Mutations in a nanobody against a DUF4258 domain-containing protein

Target: DUF4258 domain-containing protein, from Archaea (possibly one domain of the full protein).

Target sequence: MDILNKIKSAIIKGNINITDHADTRIVEWDISDDELYDSVLNGQVIEEYTDDKPFPSCLIYGMSNNKYIHSVWAYSEEQDIAVVITVYIPDKNKWIDYKIRK

Starting nanobody, 121 residues (both chains are numbered sequentially from 1): EVQLVESGGGTVQPGGSLRLSCEVSGTTFRIYEMGWDRQAPGKQRELVATIFMDGSTYYADSVKGRFAISRDKDKNTVYLEMNNLKPEDTAVYYCDVLDFDGPDLVGVRSWGQGTQVTVSS

Computed backbone of the complex, before any changes:
């Protein structure tokens, strides 16, 4: 997946922008930045939003420290930066194994 | 530019029910979150409920089990079903959305003008 590999590469380089909104959500869900990054680096894209502006975005599922994390990321080709739009703990009743919509 | 129009407020007796609606228009971008906040007289604005892109929901403790948020994707409309209303639920209720927009990689949160809910005998 092109967008996921670009996001992972940006994370490894430290080219990350956590938006103020996403930072608030991370605190609300008691998720650390490291847990978020780990969930993405070992995660998978479960939805792509290729028509999103200003840049394409995707929904990523991953696990860290027994937390099942959904995060929405955009990627800027121009700046080579990954942007965290929002983060939440998915409702298990909405998903099969947290990654297939019911 | 996103436009949000709330409706469905009013006056009800304790134990009553109301259904708030918010129609979101003017966007050509993806809406990542939709939700409701409220502000009672003399109080700070507080989160009531959020619905995420996947349909997962988040509720303030004060409304859990009584309020239900839902979304109609086809119309970009979010609803708040309020049951077993109490005098302390009296407030102006504001719809909000998170729409990631702008050339500087900044998320945009937009708010409606609010709709009054009054719970009184």
């Amino acid at each position: 997946m092109d967008i996921l590999n670009k996001i992972k590469s940006a994370i490894i380089k430290g080219n990350i922008n956590i938006t103020d909104h996403a930072d608030t959500r991370i605190v609300e869900w008691d998720i650390s930045d490291d847990e978020l990054y780990d969930s993405v680096l070992n995660g998978q894209v479960i939805e792509e939003y290729t028509d999103d502006k200003p840049f394409p975005s995707c929904l990523i599922y991953g696990m860290s420290n027994n937390k099942y994390i959904h995060s929405v990321w955009a990627y800027s080709e121009e700046q080579d930066i990954a942007v965290v739009i929002t983060v939440y703990i998915p409702d298990k009743n909405k998903w099969i194994d947290y990654k297939i919509r019911k | 530019e996103v436009q949000l129009v709330e409706s469905g407020g009013g006056t009800v007796q304790p134990g009553g029910s109301l259904r708030l609606s918010c129609e979101v228009s003017g966007t050509t971008f993806r809406i990542y979150e939709m939700g409701w906040d409220r502000q009672a007289p003399g109080k700070q604005r507080e989160l009531v409920a959020t619905i995420f892109m996947d349909g997962s929901t988040y509720y303030a403790d004060s409304v859990k089990g009584r309020f239900a948020i839902s979304r109609d994707k086809d119309k970009n409309t979010v609803y708040l079903e309020m049951n077993n209303l109490k005098p302390e639920d009296t407030a102006v209720y504001y719809c909000d959305v998170l729409d990631f927009d702008g050339p500087d990689l900044v998320g945009v949160r937009s708010w409606g003008q609010g709709t009054q809910v009054t719970v009184s005998s």

Every structure and every verdict below comes from a computer model scoring the predicted interface; nothing here was measured.

1. The starting design is the first incumbent, and the first candidate changes it by D54->E, in the binder's CDR2 loop. This mutation is disfavored by the calculation, so the incumbent stays. Aspartate and glutamate both carry a negative charge, but glutamate is longer. That extra length may be what suits the site poorly, though this is only a guess: the model gives neither version a pose it trusts, so there are no contacts to compare.

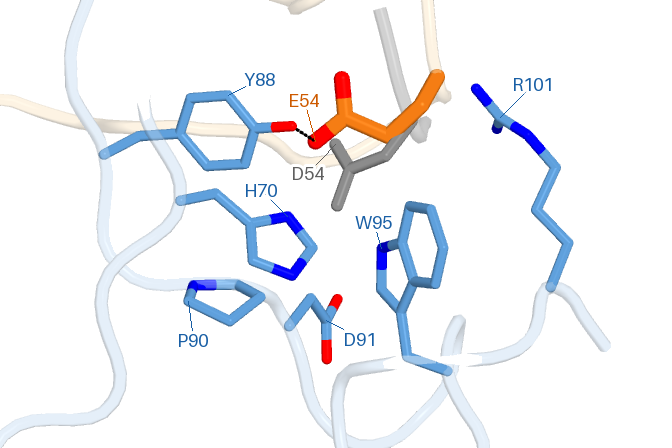
D54->E, with the old side chain in gray, the new one in orange and target residues, including Y88, W95 and R101, in blue. Each close-up shows one of several predicted models, with close polar atoms joined by dashes; the description keeps to bonds found in a majority of the models.

2. The next candidate carries G55->R, one position further along CDR2. Its predicted affinity is lower than the incumbent's, and the mutation is dropped. Glycine has no side chain, while arginine brings a long, positively charged one. Its bulk may be hard to accommodate here, but again neither design has a reliable modelled pose to test the idea.

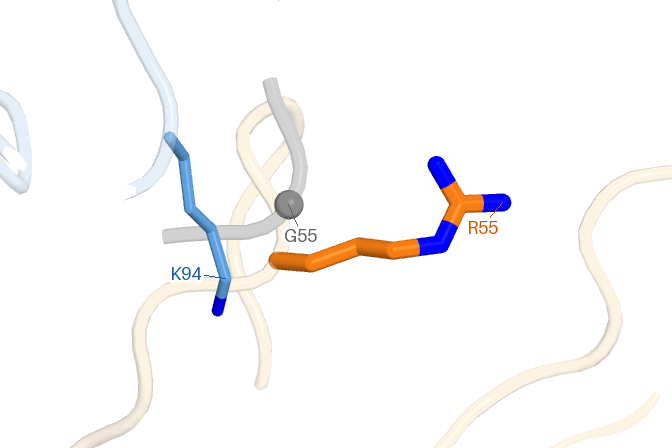
G55->R in CDR2, drawn with target residue K94.

3. Two mutations come together here: F29->L in CDR1 and D54->S in CDR2. The pair is computed to be unfavorable, and the incumbent is kept. Leucine is still greasy but lacks phenylalanine's aromatic ring, and serine is polar but lacks aspartate's charge. Either loss could matter. With no trusted pose on either side, and no candidate separating the two, the cause stays open.

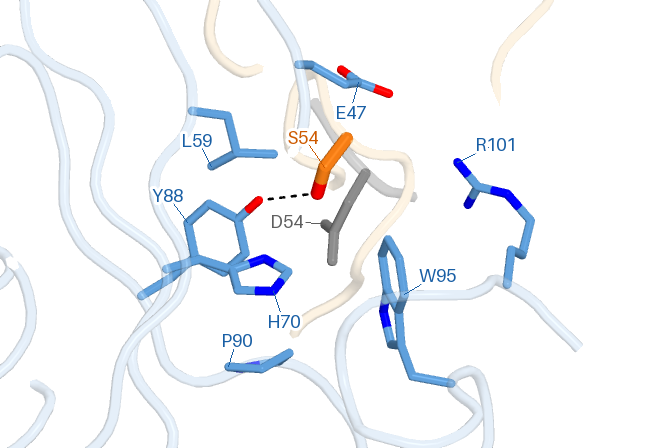
D54->S in CDR2, drawn with target residues including Y88, W95 and R101.

4. This candidate has G102->D, in the long CDR3 loop. It is inferior by the score, so residue 102 remains glycine. The mutation puts a charged side chain where there was none, and either the charge or the added size could be unwelcome. The model is not sure enough of either complex to say what residue 102 faces.

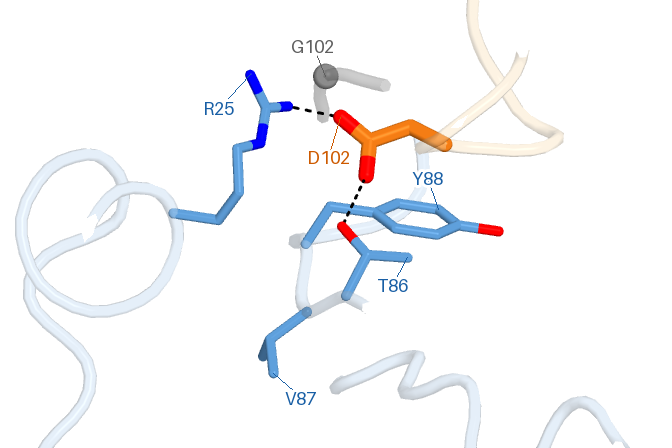
G102->D in CDR3, with the old binder laid onto the new pose and target residues R25, T86, V87 and Y88 shown.

5. M53->L, in CDR2, is tried alone. The predicted effect is neutral: the candidate scores about the same as the incumbent, which is therefore retained. Methionine and leucine are both hydrophobic and similar in size, which probably explains the small difference. In the candidate, L53 rests against the target's Y49. The incumbent still lacks a dependable pose, so it is unclear whether that contact is new.

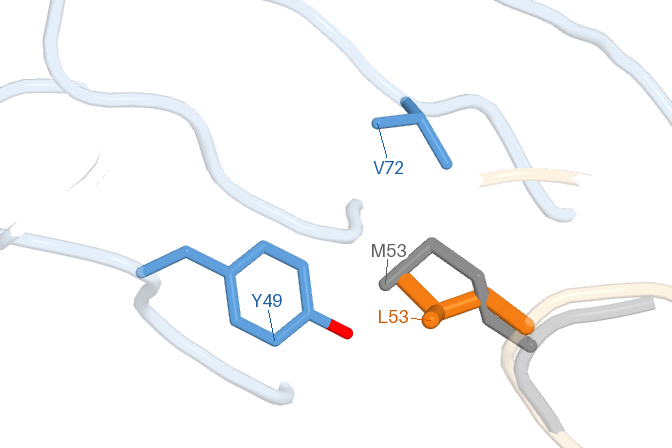
M53->L in CDR2, drawn with target residues Y49 and V72.

6. Three mutations are combined: M53->R and D54->H in CDR2, and F100->Y in CDR3. The calculation disfavors the set, and none is carried forward. Arginine swaps a hydrophobic side chain for a charged one, histidine removes aspartate's negative charge, and tyrosine adds a hydroxyl to an aromatic ring. Any of these might be at fault. The model commits to no contacts for these residues before or after, so it cannot single one out.

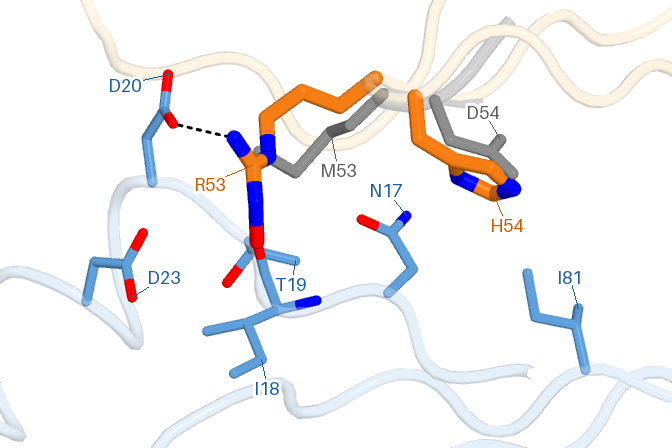
D54->H and M53->R, with the old binder laid onto the new pose and target residues including N17, T19, D20 and D23 shown.

7. The candidate pairs S56->K in CDR2 with F100->M in CDR3. Predicted affinity is lower, and both positions revert. Lysine is longer than serine and charged, while methionine keeps phenylalanine's hydrophobic character but not its ring. The blame cannot be divided between them, and here too the interface is not modelled with confidence for either design.

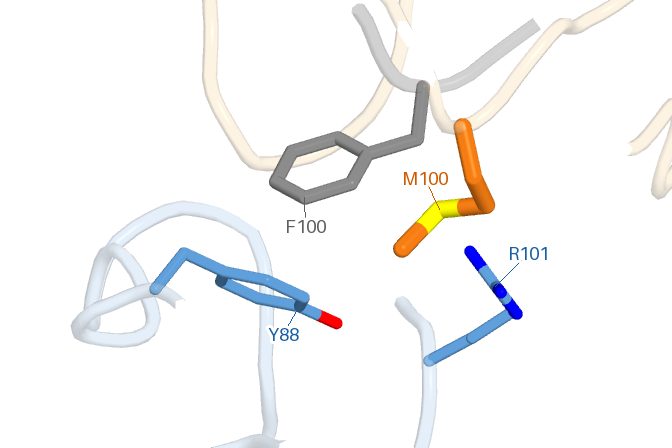
F100->M in CDR3, with the old binder laid onto the new pose and target residues Y88 and R101 shown.

8. G107->T, near the end of CDR3, is the only change in this candidate. The calculation favors it, and T107 enters the incumbent. The model now places this residue with some assurance: T107 sits against the target's T19, H21 and I85. Glycine has no side chain to offer, so a likely reason for the gain is that threonine supplies a small one that can reach all three.

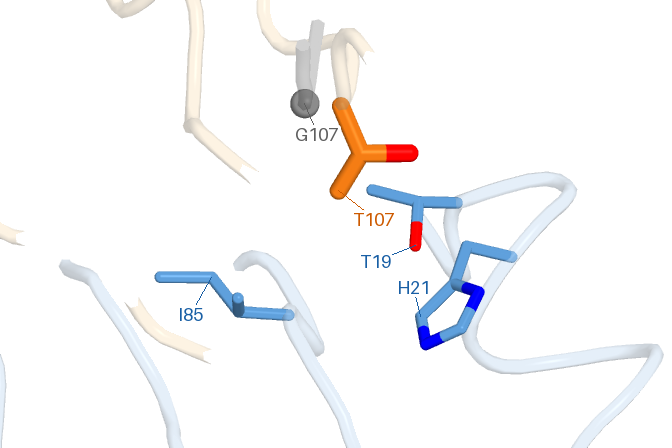
G107->T in CDR3, drawn with target residues T19, H21 and I85.

9. Three mutations are added to the new incumbent: F29->K in CDR1, and F100->Q and L105->A in CDR3. Together they are superior by the score, and all three are carried forward. Residue 29 has no lasting target contact either way. F100 lay against F55, A74, V83 and I85. Q100 instead touches K53, P54 and I85, and its side chain hydrogen-bonds to the backbone of F55. L105 gives up its packing on F55 and V83 and its backbone hydrogen bond to N17, and T107 no longer touches H21. The polar glutamine may suit this mixed surface, but the trial does not isolate its effect.

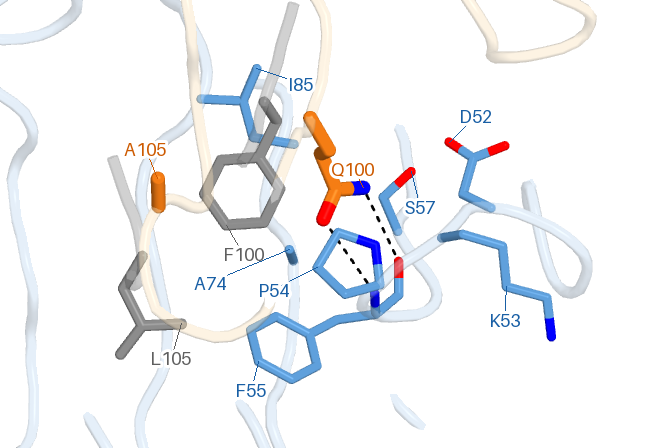
F100->Q and L105->A in CDR3, drawn with target residues including K53, P54, F55 and I85.

10. D101->S and T107->L, both in CDR3, make up this candidate. The predicted effect is strongly negative, and the incumbent is unchanged. On contacts alone this is surprising. L107 touches T19, H21 and I85, where T107 touched only I85, and residue 101 grazes P54 in both versions. The one listed loss is S56 moving off Y88. These contacts do not account for so large a drop, and the two mutations are not separated.

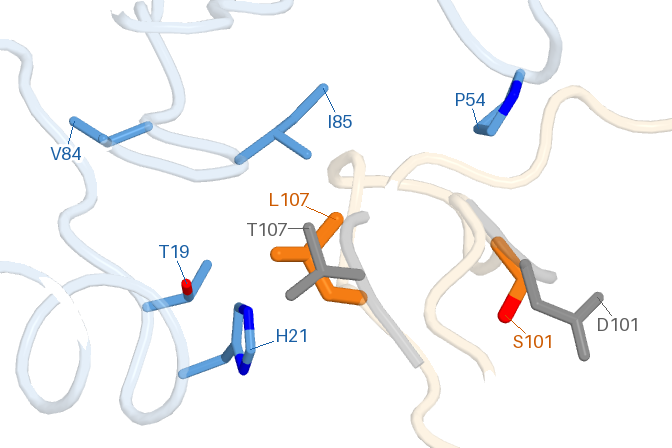
T107->L and D101->S in CDR3, drawn with target residues T19, H21, P54, V84 and I85.

11. Here E33->W in CDR1 is joined with D54->T in CDR2. The candidate is far inferior by the score, and neither mutation is kept. In the incumbent, E33 forms a salt bridge with the target's R25 and hydrogen-bonds to H21 and T86, while D54 packs on Y88 and W95 and hydrogen-bonds to W95. The model no longer trusts any pose for the double mutant. Tryptophan has no charge with which to pair with R25, a probable part of the problem, though D54->T may contribute.

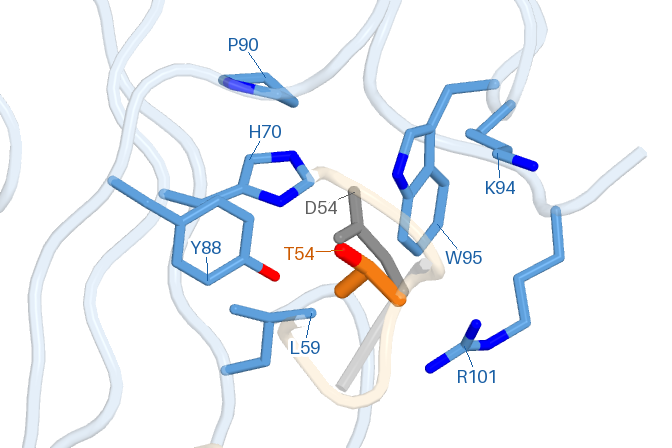
D54->T in CDR2, with the variant laid onto the earlier design's pose and target residues including Y88, K94, W95 and R101 shown.

12. Position 102 in CDR3 is revisited with G102->K. The mutation is computed to be unfavorable, and glycine stays. K102 does no more than G102 did, only brushing P54, while S56 loses its contact with Y88. Aspartate was also disfavored here, so the sign of the charge is an unlikely explanation. Perhaps any sizeable side chain is a burden at this position.

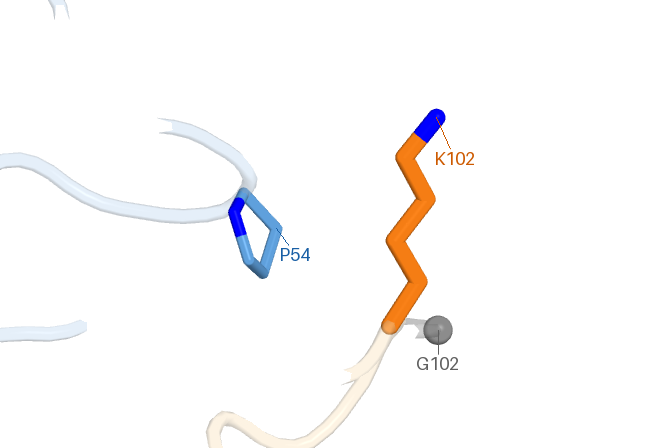
G102->K in CDR3, drawn with target residue P54.

13. Three mutations arrive at once: M53->I and Y58->L in CDR2, and D99->T in CDR3. Predicted affinity is higher, and all three join the incumbent. I53 keeps the contact with Y49 that M53 had. L58 still packs on W29 but leaves E28, and residue 99 has no lasting contact before or after. The contacts therefore do not show where the gain comes from, although hydrophobic side chains evidently remain acceptable beside Y49 and W29.

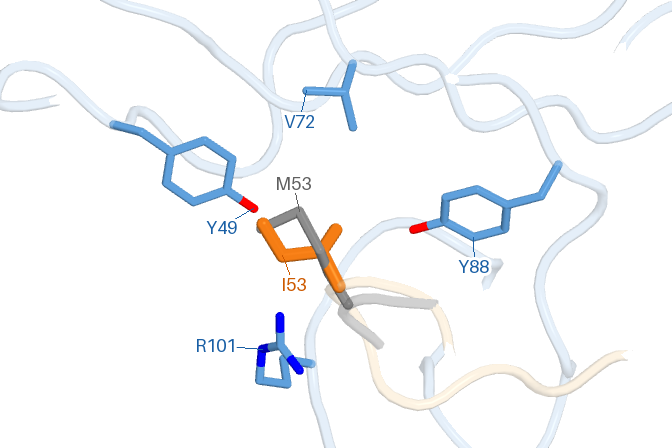
M53->I in CDR2, drawn with target residues Y49, V72, Y88 and R101.

14. D54->S returns, this time with T107->V in CDR3. The score barely distinguishes this candidate from the incumbent, so D54 and T107 stay. S54 still packs on Y88 and W95 and hydrogen-bonds to Y88. It loses the side-chain hydrogen bond to W95, while its backbone now bonds to W95 as well as R101. V107 keeps T19 and I85 and adds H21. Serine is small and polar, which may be enough to preserve most of aspartate's role, unless one mutation is masking the other.

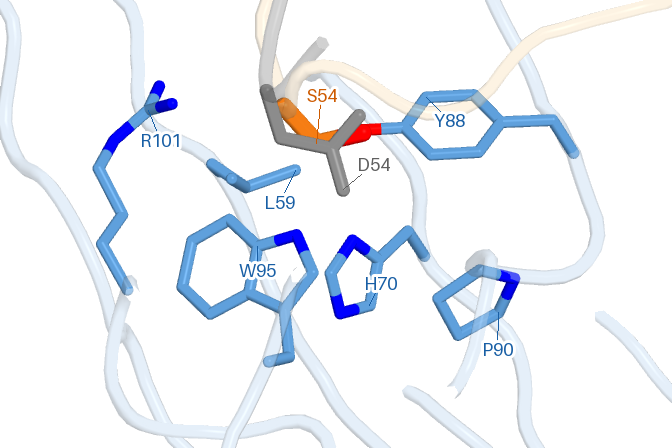
D54->S in CDR2, drawn with target residues including Y88, P90, W95 and R101.

15. P103->Q and R109->K, both in CDR3, form the next candidate. The calculation favors the pair, and both are carried forward. The contacts point the other way: Q103 loses P103's faint touches on F55 and Q79, K109 loses R109's hydrogen bond to H21, and T107 leaves T19. Like arginine, lysine places a positive charge near the target's R25, so that repulsion is not removed. The improvement is unexplained.

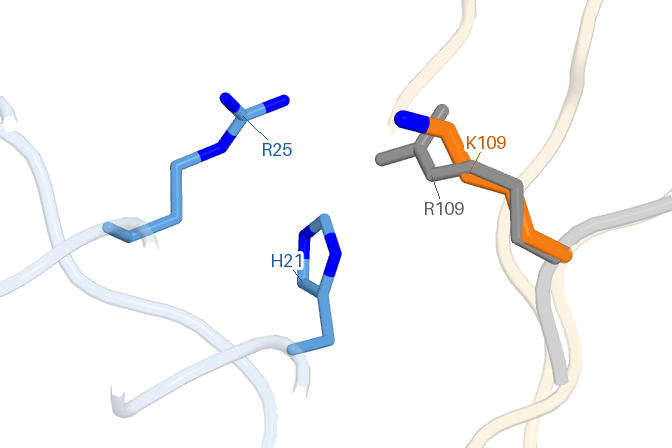
R109->K in CDR3, drawn with target residues H21 and R25.

16. Y32->P, in CDR1, is tested alone. It is strongly disfavored by the calculation, and the incumbent keeps its tyrosine. Y32 hydrogen-bonds to D52 and S57 and packs on V72 and I85, whereas P32 retains only I85. Q100 also loses its hydrogen bond to the backbone of F55. Proline has neither a hydroxyl nor an aromatic ring, which plausibly explains the large drop.

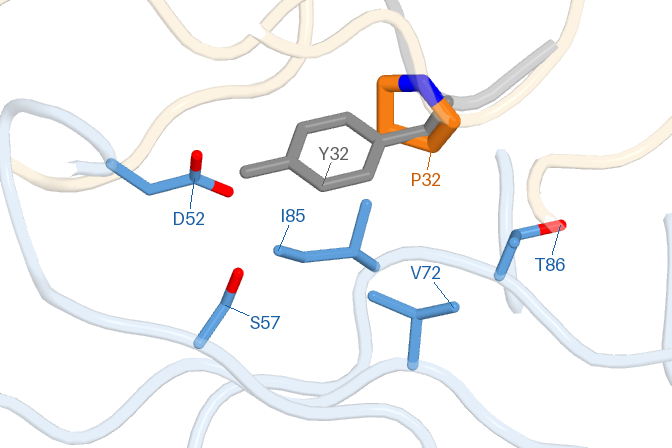
Y32->P in CDR1, drawn with target residues D52, S57, V72, I85 and T86.

The overall best is the incumbent left standing after Y32->P. It differs from the starting design by F29->K, M53->I, Y58->L, D99->T, F100->Q, P103->Q, L105->A, G107->T and R109->K. Its predicted affinity is far higher than the start's, and its interface is modelled with confidence.

Final nanobody: EVQLVESGGGTVQPGGSLRLSCEVSGTTKRIYEMGWDRQAPGKQRELVATIFIDGSTLYADSVKGRFAISRDKDKNTVYLEMNNLKPEDTAVYYCDVLTQDGQDAVTVKSWGQGTQVTVSS

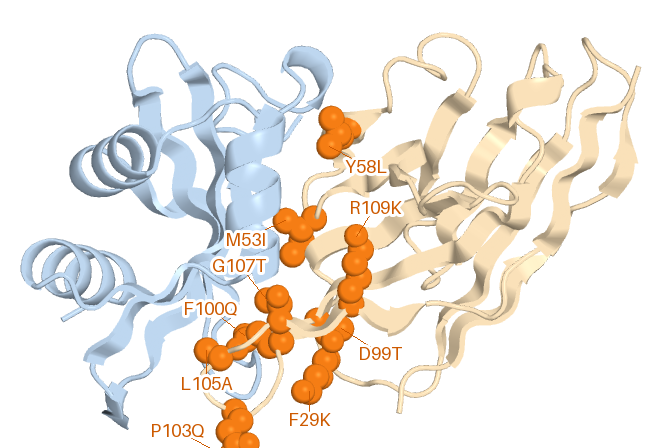
The whole final complex, with the target in pale blue, the binder in pale orange and the side chains that differ from the start as orange spheres.

What this target wants from a binder

The predictions favor a negative charge facing the target's R25, a role E33 fills while also bonding to H21 and T86. Nearby, R30 pairs with D52. Position 32 calls for an aromatic side chain with a hydroxyl, and its loss is the clearest single failure. In CDR2, position 54 favors something short and polar: aspartate serves, serine looks comparable in its later test, and the longer glutamate is disfavored. Position 53 accepts methionine, leucine or isoleucine beside Y49, while arginine appears only in a losing combination. F52, against R25, W29 and Y88, and S56, near Y88, P90 and D91, also carry contacts; F52 is never varied, and S56->K fails only alongside another mutation.

In CDR3, a small side chain at 107 is better than none. Valine seems tolerable there, and leucine's poor showing is tangled with D101->S. Glutamine at 100 and alanine at 105 belong to a favorable group, so their separate worth is unknown. Glycine is best left at 102, where both charged replacements are disfavored. A basic residue at 109 still sits near R25, a possible weakness that no candidate tests by removing the charge.